Designing a minibinder against RsmG

The target is the bacterial 16S rRNA (guanine(527)-N(7))-methyltransferase RsmG.

Target sequence: MTPQQFYEALKEFGIELTEEQKWQLHRYFELLVEWNEKMNLTGITEVNEVYLKHFYDSLLAFLMFKDINKCESLCDVGSGAGFPALPVKIVYPHLKMDLVDSLGKRVNFLNHVIAETKLQNIKAYHSRAEEYADKHRESFDIVTARAVAR

Starting binder, the first template: KKKKKDEEEEEEEEVEEIVKFALELKNNPGIRLYLIFEWRFAPEGEKVEVLVKKPKKKVKNIVKKVKKVVKKHRKKAKKNKIKADLYFIFIPQ

All structures and binding changes here are computed predictions, not measurements.

1. What does E14V/A84L/D85E do to the starting binder? It is predicted to weaken binding greatly, leaving no reliable pose. In the template, helix residue Glu14 forms a salt bridge with the target's Arg150, and strand residue Asp85 hydrogen-bonds to the target's Ala149 backbone. Valine cannot keep that bridge, but any of the swaps could be responsible.

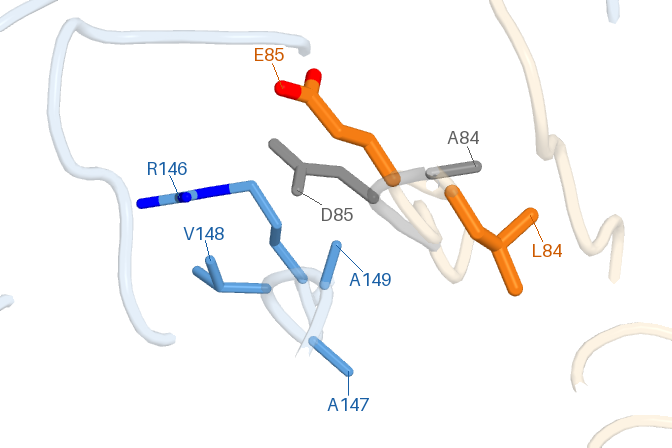
D85E and A84L on the earlier pose beside target Arg146 to Ala149, with old side chains gray, new ones orange and target residues blue. Dashes in these pictures mark polar contacts in a single prediction; the text counts only contacts that most of the models share.

2. How does F21I/A22L/I91V fare? Predicted binding is far weaker, again without a dependable pose. The template's Phe21 and Ala22 face target Ala129 and Val143, respectively, while its Ile91 meets target Phe65 and Ile142. Removing the ring or enlarging the alanine may spoil the helix's fit.

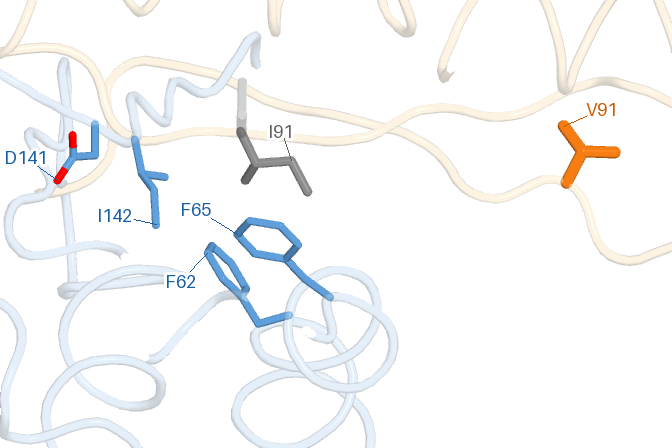
I91V on the earlier pose, with target Phe62, Phe65 and Ile142.

3. What comes of E11F/E24K/Y34F? Predicted binding is essentially unchanged, so the template stays. Phe11 covers the target's Ala147 to Ala149, and Lys24 trades a salt bridge with target Arg137 for one with Asp134. Possibly offsetting this, binder position 34 leaves target Ala61 and Glu14 loses its bridge.

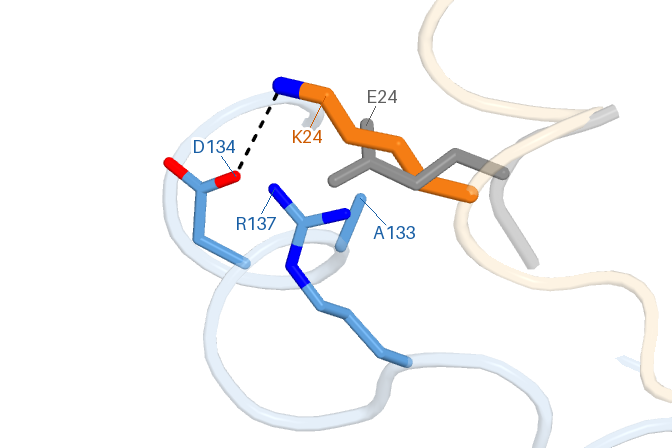
E24K with target Ala133, Asp134 and Arg137.

4. And if E11F/E24K comes with F41N/Y87L instead? This variant is predicted to bind better and becomes the template. Phe11 and Lys24 make the same contacts as in trial 3. Leu87 keeps target Pro84 but gives up the tyrosine's contacts with target Phe83 and Arg146, while position 41 stays off the interface. The difference may lie in F41N, Y87L or keeping Tyr34, and the contacts do not settle which.

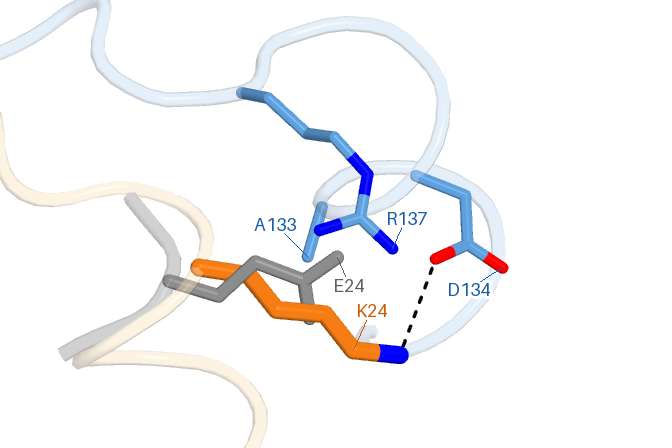
E24K beside the target's Ala133, Asp134 and Arg137.

5. What follows from L25P/N28D/A84Y/L87V? Affinity is expected to fall sharply, and the pose shifts. The binder's Leu25 nestles among target Cys75, Tyr132, Ala133, His136, Phe140 and Val143, whereas Pro25 holds none of them. Proline lacks a backbone NH and may distort the helix end, which Tyr84's new contact with target Ala149 seemingly cannot offset.

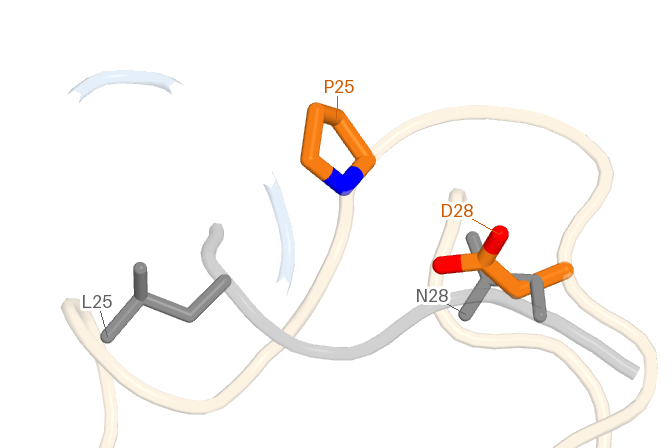
L25P and N28D, with the old binder laid onto the new pose.

6. How does the template take A84L/D85E/I89V? These swaps are predicted to impair binding. Glu85 gains a salt bridge with target Arg146, but it and the binder's Arg40 no longer hydrogen-bond to the target's Ala149 backbone. Val89 retains target Phe62 and Thr144. The shorter aspartate may suit this loop better.

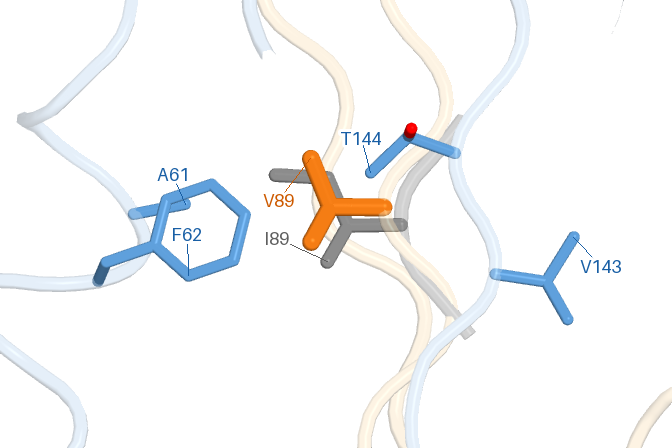
I89V with target Ala61, Phe62 and Thr144.

7. What is the effect of E14N/K24N/R40L/P92R? Predicted binding is much weaker. Arg92 gains a salt bridge with target Asp141, but Asn24 loses the lysine's hold on target Ala133, Asp134 and Arg137, and Leu40 cannot replace arginine's hydrogen bond. The binder's Leu25 also loses contacts, suggesting a loosened helix end.

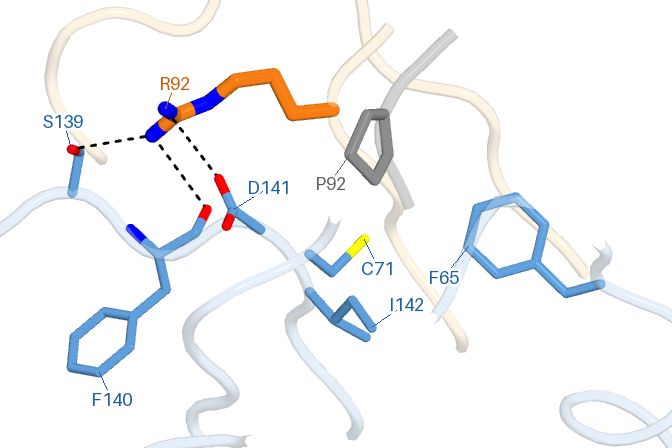
P92R with target Ser139, Asp141 and Ile142.

8. Where does E38R/F88Y/I89L lead? It is expected to reduce affinity greatly. Binder position 38 switches its salt bridge from target Arg146 to Asp57. Tyr88 loses the backbone hydrogen bond to target Ala145, and Leu89 only grazes Thr144. The binder's strand appears to peel away from its partner in the target.

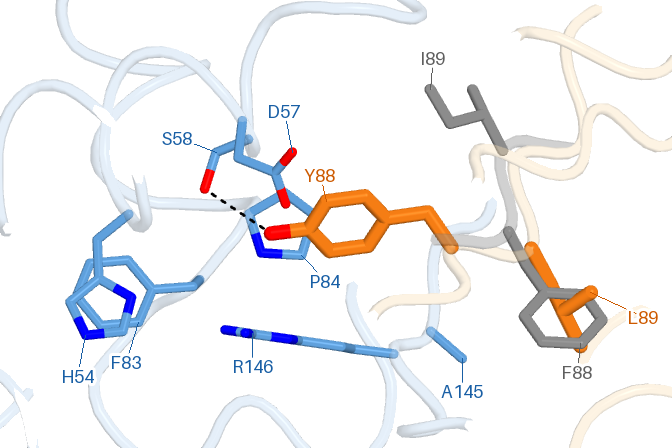
F88Y and I89L, with the old binder laid onto the new pose, near target Pro84, Ala145 and Arg146.

9. Does N27R/K47R/A84F/L87M change anything? Predicted binding stays about level, and the template is kept. Arg27 turns a hydrogen bond with target Asp141 into a salt bridge, Phe84 reaches target Ala149, and Met87 still touches target Pro84. Lost contacts from the binder's Lys56 and Asp85 may cancel the gains.

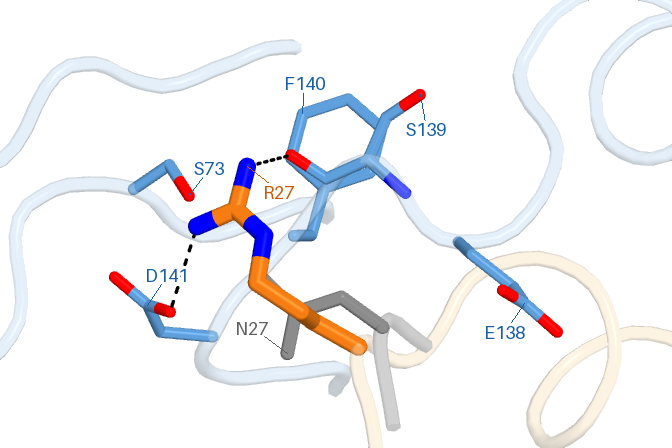
N27R with the target's Glu138 to Asp141.

10. What about A22Y/L86Y/I91T? The variant is predicted to bind far worse, although the swapped positions keep their partners. Tyr22 may crowd target Val143, and Thr91 brings a hydroxyl to the nonpolar target residues Phe65 and Ile142. The binder's Lys26, Arg40 and Lys56 also lose contacts.

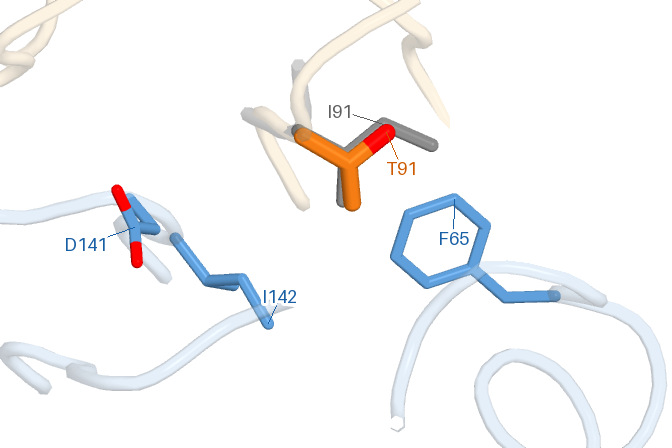
I91T with target Phe65, Asp141 and Ile142.

11. How does F11L/K26L/F90L/I91M turn out? It is predicted to weaken binding. Leu11 falls short of the target loop that phenylalanine covers, Leu26 drops the hydrogen bond to target Asp141, and Leu90 keeps only its backbone link to target Val143. Met91 adds target Phe62, apparently too little to compensate.

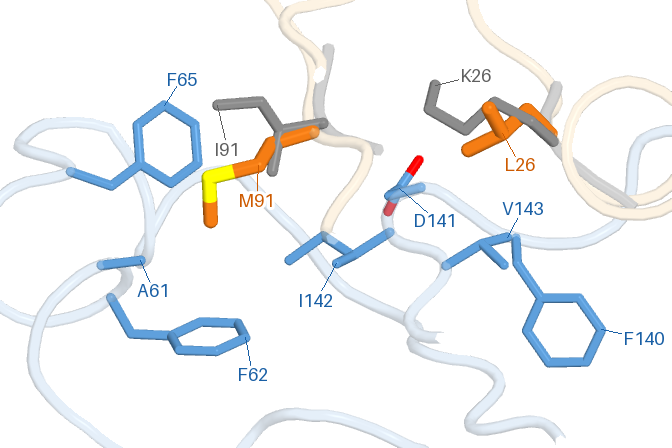
K26L and I91M with target Phe62, Phe65, Ile142 and Val143.

12. What happens with F11N/R40F/D85Y/F88L? Expected affinity drops steeply, and no trustworthy pose emerges. In the template, all of these positions hold the target's stretch from Ala145 to Ala149. Removing the rings at 11 and 88 along with the polar groups of Arg40 and Asp85 probably undoes that grip.

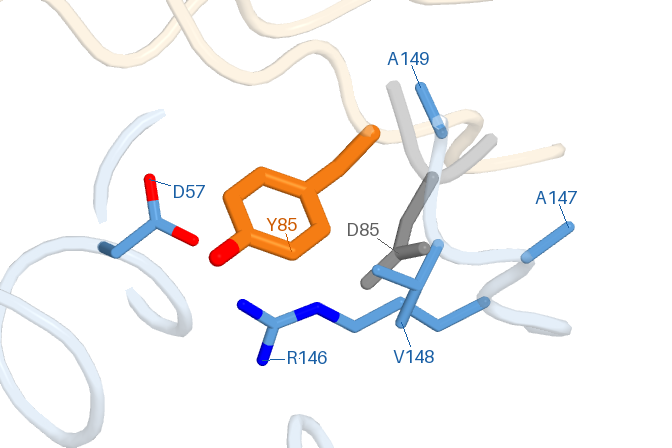
D85Y with target Arg146 to Ala149.

13. What does K65L/L86V/I91V bring? It is predicted to strengthen binding, and the swaps enter the template. The binder's Leu65 lies away from the target, Val86 keeps the backbone bond to target Ala147, and Val91 still meets target Phe65 and Ile142. With contacts so similar, the gain may come from the binder's own fold, since valine favors strands. Val91's presence here also points to the helix swaps as the trouble in trial 2.

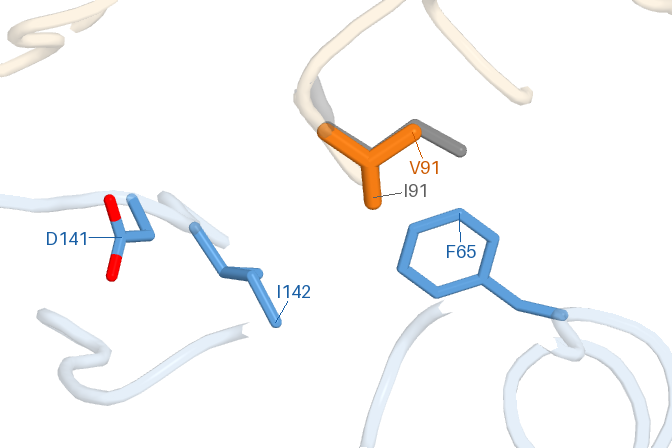
I91V with target Phe65, Asp141 and Ile142.

14. How does the new template respond to F11W/L25I/N27R/V86Q? Predicted binding is far weaker. Trp11 retains only target Ala149, Ile25 loses target His136, and Gln86 no longer pairs with target Ala147. Arg27 forms salt bridges with target Glu72 and Asp141 and was tolerated in trial 9, so the other swaps are likelier causes.

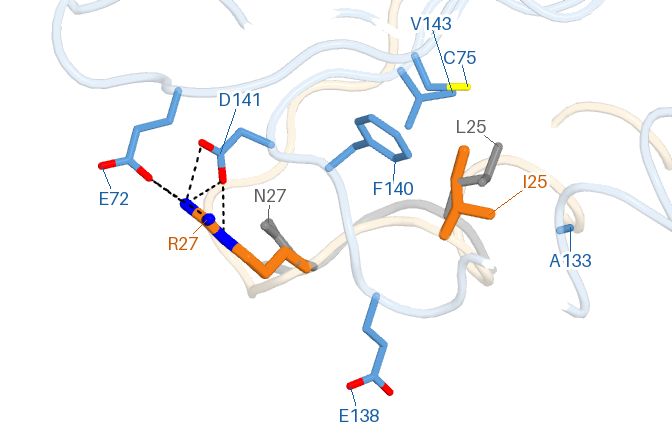
L25I and N27R with target Glu72, Cys75, Phe140 and Asp141.

15. What results from F11L/E38D/K47E/L87A? The swaps are predicted to impair binding severely, with no credible pose. They remove the ring on the target's Ala147 to Ala149, shorten the acid that reaches target Arg146 and trim the side chain on target Pro84. These losses may add up.

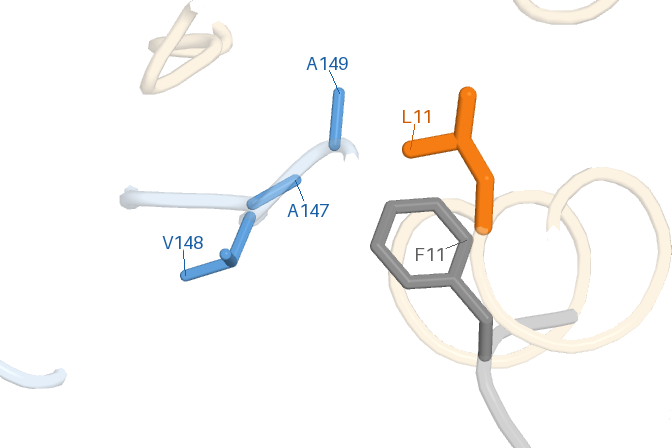
F11L with target Ala147, Val148 and Ala149.

16. And E10Y/A22I/L25H/N27W? This variant is predicted to bind much worse. Trp27 takes over much of Leu25's site, including target Cys75, Phe140 and Val143, while His25 keeps only target Ala133. The binder's Phe21 leaves target Val77 and Ala145, so filling the site from the loop seems to displace the helix.

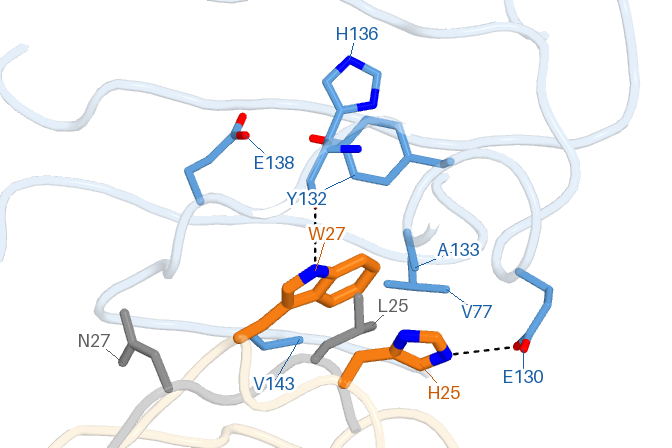
N27W and L25H, with the old binder laid onto the new pose, near target Val77, Ala133, His136 and Val143.

17. What does E14I/K24T/V86P/F88K do? It is expected to reduce affinity drastically, and the pose becomes uncertain. Proline at 86 cannot donate a backbone hydrogen bond, and Lys88 replaces the ring against target Ala145 with a charge. The helix also gives up the side chains that bond to target Val148 and Asp134.

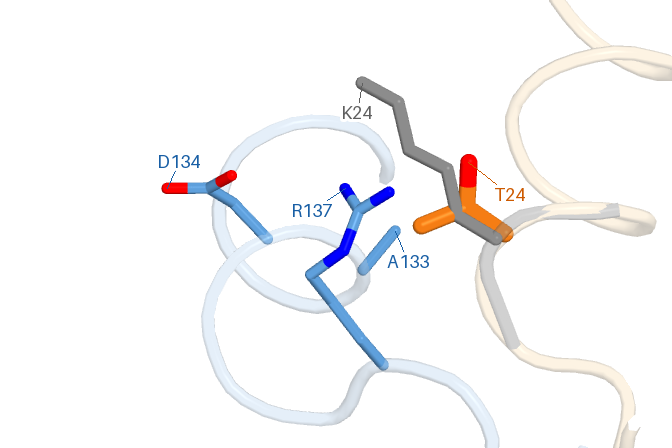
K24T with target Ala133, Asp134 and Arg137.

The best design overall comes from trial 13. It carries E11F/E24K/F41N/K65L/L86V/Y87L/I91V and is predicted to bind better than the start, with a confidently modelled interface.

Final sequence: KKKKKDEEEEFEEEVEEIVKFALKLKNNPGIRLYLIFEWRNAPEGEKVEVLVKKPKKKVKNIVKLVKKVVKKHRKKAKKNKIKADVLFIFVPQ

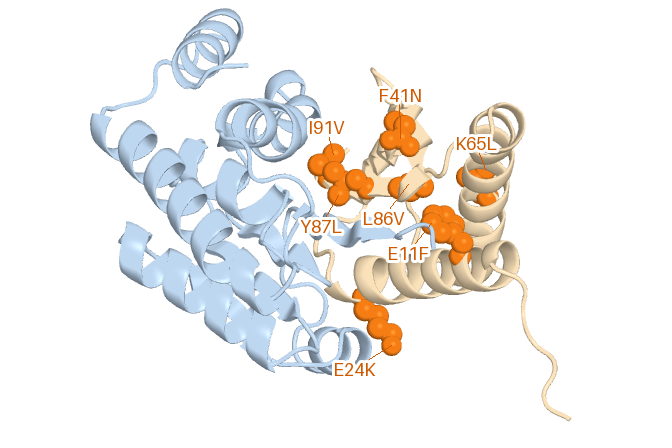
The final complex, with the target pale blue, the binder pale orange and side chains that differ from the start as orange spheres.

The predictions favor a binder strand whose positions 86, 88 and 90 pair with the backbone of target Ala147, Ala145 and Val143. Its side chains are nonpolar: phenylalanine at 88 and 90, valine at 86, Leu87 on target Pro84, Ile89 on target Phe62, and Val91 on target Phe65 and Ile142.

On the adjoining helix they favor Phe11 over the target's Ala147 to Ala149, Phe21 against target Val77 and Ala129, a small Ala22, and Leu25 in the site around target Cys75 and Phe140. Polar binder residues secure the edges: Lys24 with target Asp134, Lys26 and Asn27 with Asp141, Glu38 with Arg146, Glu14 with the Val148 backbone, and Arg40 and Asp85 with the Ala149 backbone.

The predictions argue against enlarging Ala22, replacing Leu25, Phe88 or Phe11, putting proline or polar side chains at 86 or a polar one at 91, and trading backbone hydrogen bonds for salt bridges. Because the swaps always come in groups, each single-position preference is an inference.